User: The target is bacterial small ribosomal subunit protein bS16: MLKIRLSRAGKKNMPFFRVVLTEHTAAAKHGYKEVLGFYNPLTKEFKIKDVEKVKEYLSKGVQFSPRVEKLVKINNISL

The starting nanobody is: QVQLVESGGGLVQAGGSLRLSCAASGSTFSDMSMGWYRQAPGKERELVAAIGTTGVNVYYADSVKGRFTISRDNAKNTVYLQMNSLKPEDTAVYYCAALDLETGALYWGQGTQVTVSS

Co-folded model of the target and the binder:
């Protein structure tokens, strides 16, 4: 039950997120397996480090969280 | 490793202007989202402005909108903060920050003092 979701990386007043591969658990902030990208909500910048690796995970049935799915669509990332 | 060096701070009368500069070295500046933060004595560091890697996307805190302008020159590895219509409440140490979107690393400069007298 692996999922690609946002995990908070920033501190108070510095909102920043990691895009992470994680187990589908309540402790996703601290329990992720791999960092796949970053999201800066201040500048709207969304980046996937390795698109081909993400494509491979998707082919294995890994799903995006709703927030990541929206960011992928808005940013026109070809998957 | 990235190093950030701020300049342009000083003493200015209310209503005046200052332009802060932040020179970056040691890494790929064009991969970095840049920002300006400030900290007044006894207060927490607060975000003032941020600018995306290409300079297209900008963010301003409500307290500075319309008065401050963030910009960047990727050829000079430099980010700027043009501060107009300065008020005494803008008095603070101003810090440059860089967020490396490849690594998630956050870097800080040493700060530059801005003092606005009435």
């Amino acid at each position: 039950m692996l999922k690609i979701r946002l995990s908070r990386a920033g501190k108070k007043n510095m909102p920043f997120f990691r895009v992470v591969l994680t187990e589908h658990t309540a402790a996703a902030k601290h329990g992720y397996k791999e960092v796949l990208g970053f999201y800066n909500p201040l500048t709207k910048e969304f980046k996937i480090k390795d698109v081909e690796k993400v494509k491979e995970y998707l082919s294995k049935g890994v799903q995006f969280s709703p927030r990541v799915e929206k960011l992928v669509k808005i940013n026109n990332i070809s998957l | 490793q990235v190093q950030l060096v701020e300049s342009g701070g000083g003493l200015v009368q209310a209503g005046g202007s200052l332009r802060l500069s932040c020179a970056a070295s040691g890494s790929t500046f064009s991969d970095m989202s840049m920002g300006w933060y400030r900290q007044a004595p006894g207060k927490e560091r607060e975000l003032v402005a941020a600018i995306g890697t290409t300079g297209v996307n900008v963010y301003y805190a409500d307290s500075v909108k319309g008065r401050f302008t963030i910009s960047r020159d990727n050829a000079k590895n430099t980010v700027y903060l043009q501060m107009n219509s300065l008020k005494p409440e803008d008095t603070a140490v101003y810090y440059c920050a860089a967020l490396d979107l490849e690594t998630g690393a956050l870097y800080w400069g040493q700060g530059t003092q801005v003092t606005v007298s009435s």

Where do they meet?

Expert: On the target's strands and nearby loops, where Met14, Phe16, Phe38 and Leu42 offer hydrophobic surface among polar residues such as Arg18, Asn40, Thr43 and Glu45. Numbering runs sequentially along each chain, with no antibody scheme. All structures and binding effects here are computed, and none has been tested experimentally.

User: With the starting nanobody as parent, what does Y59S+L99I+G104H do?

Expert: The predicted effect is negative. In the parent, CDR2's Tyr59 rests on target Leu42, and CDR3's Leu99 on target Phe16 and Asn40. Shrinking one and reshaping the other may loosen that packing, but the design cannot be placed reliably.

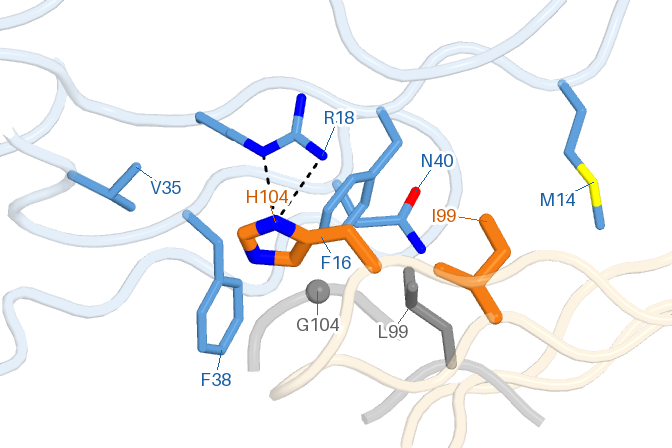
L99I+G104H near target Phe16 and Phe38, with old side chains gray, new ones orange and target residues blue. Throughout, dashed lines are the polar contacts of just the one model drawn; a bond that most other predictions lack is treated as absent in the text.

User: And L99E+L101V, both in CDR3?

Expert: Predicted binding is about the same, so the parent stays. Binder Glu99 still touches target Phe16, while Val101 meets target Phe16 and Phe38 instead of Glu45. Binder Leu47 loses target Leu42, and Glu102 moves its salt bridge from target Lys47 to Lys49. Gains and losses may cancel.

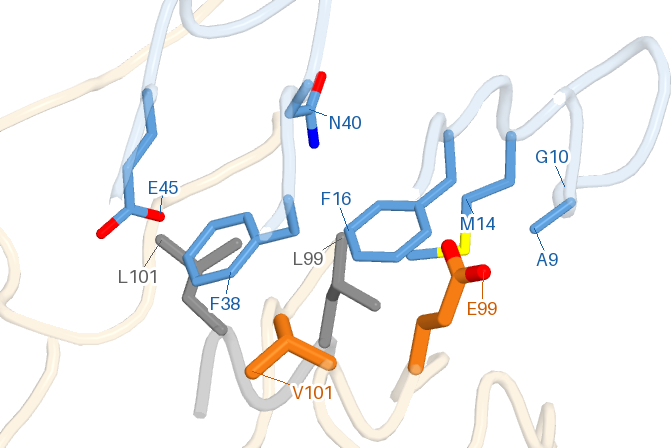
L99E+L101V beside target Phe16, Phe38 and Glu45.

User: What about S33A+G52N+T103A, one edit in each CDR?

Expert: The modelled interface deteriorates. Alanine cannot keep binder Ser33's side-chain hydrogen bonding to target Asn40, and asparagine adds bulk near target Thr43 and Glu45. With no dependable pose, these are only possible causes.

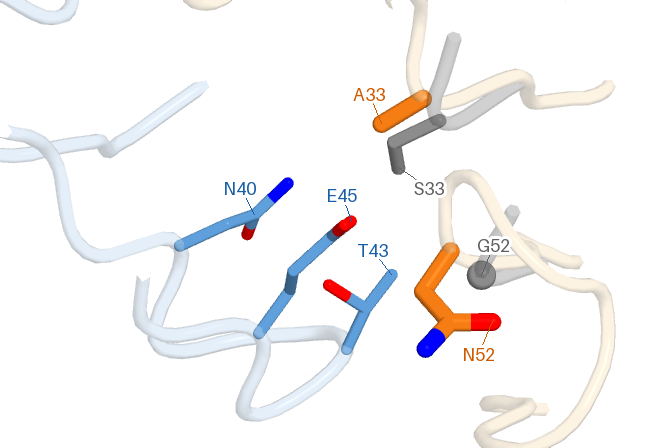
S33A+G52N near target Asn40, Thr43 and Glu45.

User: D31G+S33I+I51L, across CDR1 and CDR2?

Expert: This is expected to be a weaker binder. The parent's Asp31 and Ile51 hardly engage the target, so losing Ser33's hydrogen bond to target Asn40 is a plausible cost, though the new arrangement is uncertain.

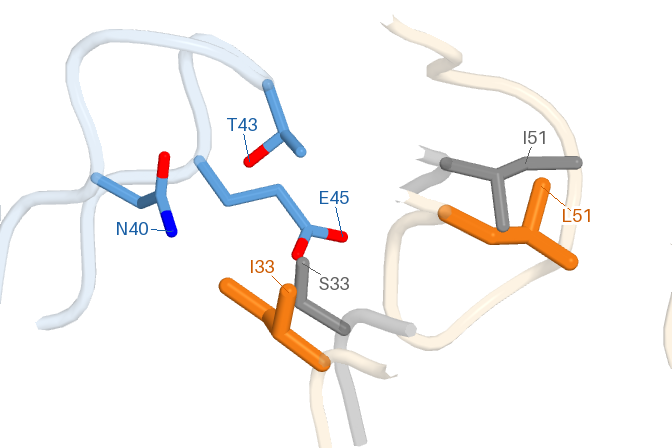
S33I+I51L with target Asn40, Thr43 and Glu45.

User: How does G52K+N57Y fare in CDR2?

Expert: It is predicted to destabilize the complex. Binder Asn57 hydrogen-bonds to the backbone of target Thr43, with Gly52 close by. Two larger side chains may not fit there, but no clear pose emerges.

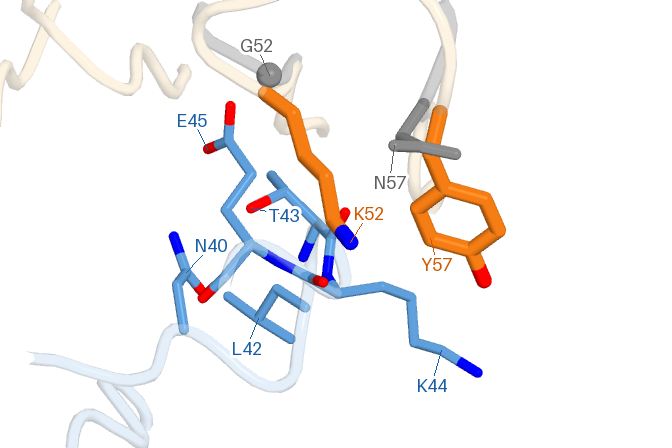
G52K+N57Y laid onto the parent's pose, near target Thr43 and Glu45.

User: And L99Q+G104D in CDR3?

Expert: The predicted effect is roughly neutral, leaving the parent in place. The pose shifts: binder Gln99 hydrogen-bonds to target Met14's backbone, and Asp104 touches target Phe16 and pairs with the positive Arg18. Lost contacts, including binder Glu102's salt bridge to target Lys47, may offset this.

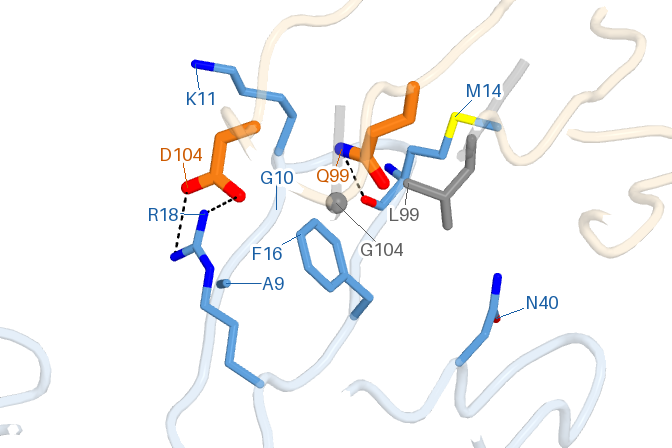
L99Q+G104D beside target Met14, Phe16 and Arg18.

User: What happens with G52K+G104H?

Expert: A weaker binder is expected. Both glycines only graze the target, Gly52 at target Thr43 and Glu45, Gly104 at target Phe16 and Phe38. The design has no settled placement, so the contacts cannot show which edit hurts.

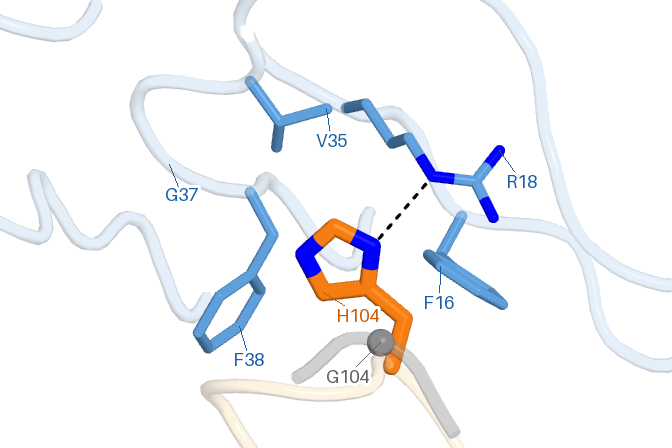
G104H near target Phe16, Arg18 and Phe38.

User: G52S+T53D+N57M, all in CDR2?

Expert: The predicted effect is negative. The parent's Thr53 hydrogen-bonds to target Glu45, which aspartate could repel, and methionine lacks the amide that Asn57 offers target Thr43. This is inference, since the pose is unresolved.

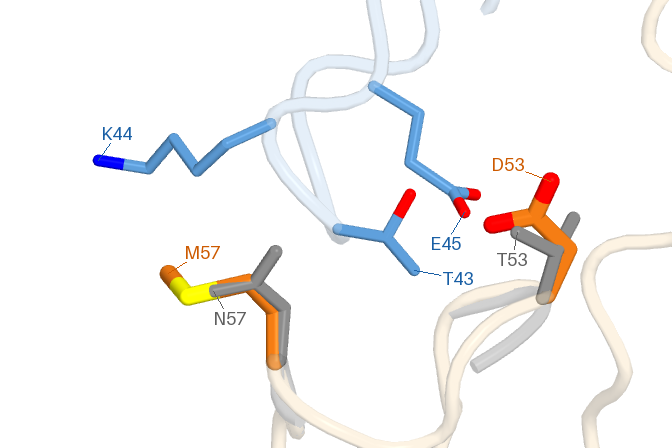
T53D+N57M laid onto the parent's pose, by target Thr43, Lys44 and Glu45.

User: What about L101M+E102W in CDR3?

Expert: The modelled interface improves, and this becomes the parent. Binder Leu101 lay against target Glu45, whereas Met101 reaches target Phe16, Phe38 and Asn40. Binder Trp102 gives up the salt bridge to target Lys47, but covers target Gly37, Phe38 and Lys49. Its backbone and that of binder Thr103 hydrogen-bond to target Arg18. Burying the aromatic patch probably helps, though neither edit is isolated.

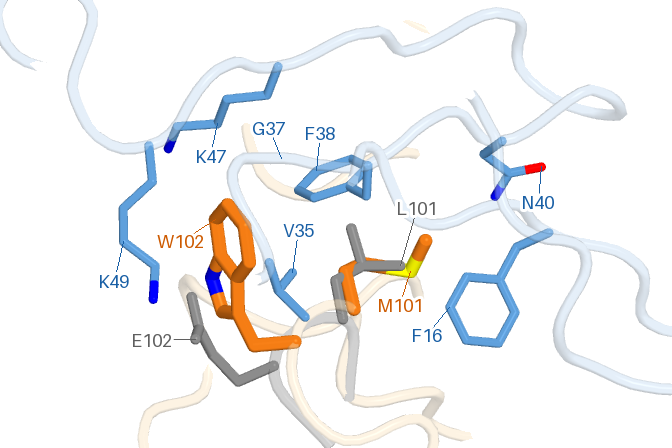
L101M+E102W near target Phe16, Phe38 and Lys49, with the old binder laid onto the new pose.

User: On that parent, what does T53S+G104Y do?

Expert: It is predicted to destabilize the complex greatly. Serine keeps a hydroxyl but drops a methyl beside target Glu45, while tyrosine adds a large ring where glycine skimmed target Phe16 and Arg18. Without a trustworthy pose, the cause is unclear.

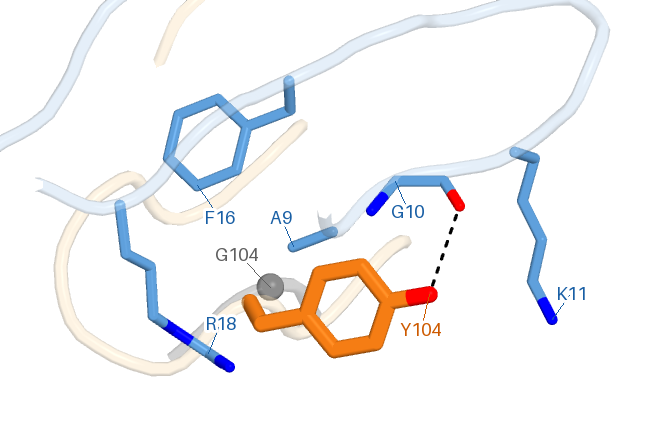
G104Y near target Lys11, Phe16 and Arg18.

User: And N57W+G104Y?

Expert: The modelled interface deteriorates sharply. Tryptophan replaces the binder asparagine that bonds to target Thr43's backbone and leans on Glu45. Its bulk might disrupt that fit, but neither new ring can be located with confidence.

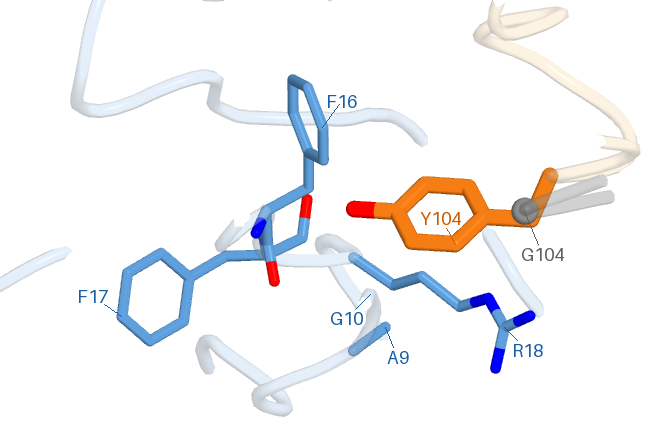
G104Y beside target Phe16, Phe17 and Arg18.

User: How about A50N+T53S+G104Y?

Expert: The predicted effect is positive, and all three edits enter the parent. In CDR2, Ala50 scarcely reached target Thr43; Asn50 lies against it and hydrogen-bonds to target Asn40. Binder Ser53 retains the hydrogen bonds to target Glu45. Tyr104 spreads over target Phe16, Arg18, Val35 and Phe38 and bonds to Gly37's backbone. Only A50N separates this design from T53S+G104Y, so it makes the difference in this setting, perhaps by steadying a pose that accommodates the tyrosine.

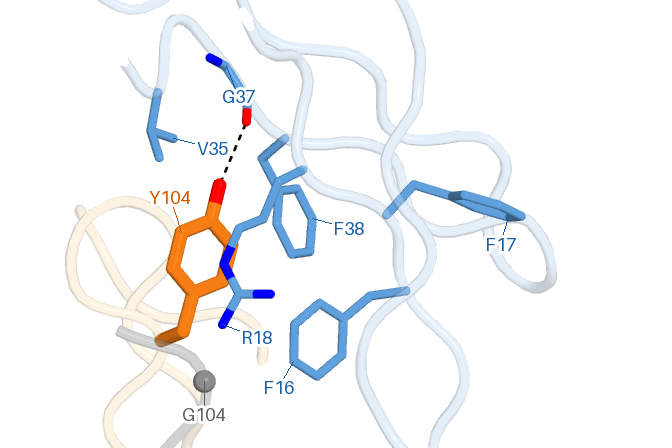
G104Y among target Phe16, Arg18, Val35, Gly37 and Phe38.

User: What does S33T+L99R do, in CDR1 and CDR3?

Expert: It is expected to be a stronger binder and becomes the parent. Binder Ser33 was by now only brushing the target, and threonine, with its extra methyl, meets target Phe38. Arg99 keeps leucine's contact with target Phe16 but not Phe38. These small changes do not fully explain the gain.

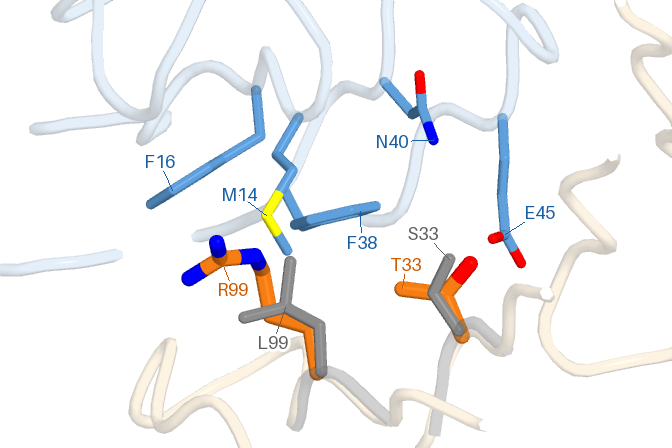
S33T+L99R near target Phe16, Phe38 and Asn40.

User: N50L+G52D, in CDR2?

Expert: The predicted effect is strongly negative. Binder Asn50 makes only light contact in this parent, and Leu50 settles against target Leu42 and Thr43. Asp52, however, puts a negative charge against target Glu45, and binder Asn57 loses its bond to target Thr43's backbone. Charge repulsion is a likely contributor.

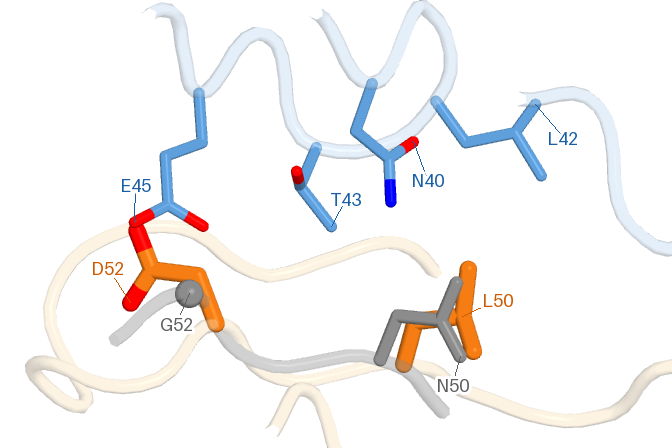
N50L+G52D beside target Leu42, Thr43 and Glu45.

User: And R99L+Y104G, restoring two starting residues?

Expert: A much weaker binder is expected. Binder Leu99 touches target Met14 as well as Phe16, but Gly104 gives up the tyrosine's broad packing and its hydrogen bond to target Gly37. Losing the ring probably outweighs the contacts gained, though the edits are not separated.

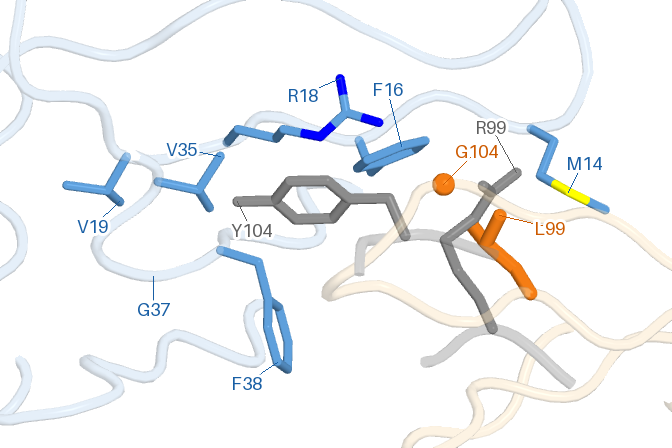
R99L+Y104G near target Met14, Phe16, Arg18 and Gly37.

User: What about M101I+Y104L in CDR3?

Expert: The modelled interface deteriorates. Binder Ile101 keeps methionine's contacts with target Phe38 and Lys47. Leu104 still covers target Phe16, Arg18 and Phe38, but misses Val35 and has no hydroxyl for Gly37. Binder Thr33 also loses target Phe38. Leucine seems only a partial substitute for tyrosine.

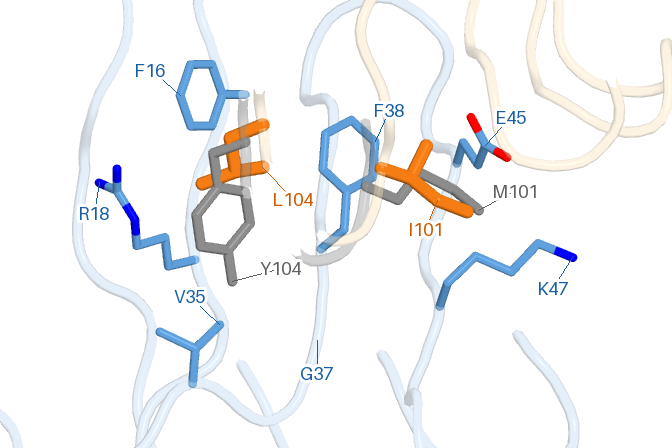
M101I+Y104L with target Phe16, Val35, Phe38 and Lys47.

User: Which design comes out best overall?

Expert: The one carrying S33T+A50N+T53S+L99R+L101M+E102W+G104Y. It is predicted to bind far better than the start, with a confidently modelled interface: QVQLVESGGGLVQAGGSLRLSCAASGSTFSDMTMGWYRQAPGKERELVANIGSTGVNVYYADSVKGRFTISRDNAKNTVYLQMNSLKPEDTAVYYCAARDMWTYALYWGQGTQVTVSS

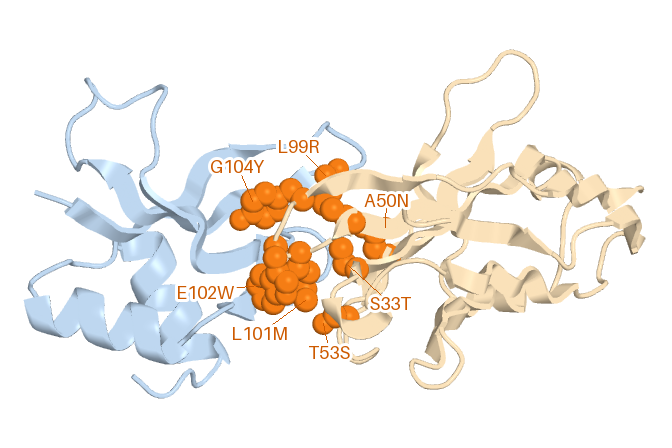
The final complex, with the target pale blue, the binder pale orange and side chains changed from the start as orange spheres.

User: What does this target want from a binder?

Expert: The predictions favor large hydrophobic and aromatic CDR3 side chains around target Phe16 and Phe38. Binder Met101 lies on target Phe38 and Lys47, Trp102 covers target Gly37 and Lys47 to Lys49, and Tyr104 supplies both a broad ring and a hydrogen bond, though it pays off only once Asn50 is present. Binder Thr33 and Arg99 add to this packing.

In CDR2, they favor compact polar residues, with Ser53 bonding to target Glu45 and Asn57 to target Thr43's backbone. Binder Tyr59 covers target Leu42 and Thr43, while binder Tyr37, Leu106 and Trp108 surround target Met14.

They disfavor acidic CDR2 residues near target Glu45, bulky replacements for binder Asn57, and shrinking Tyr104. Every design that replaces binder Gly52 also fares worse, although always alongside other edits.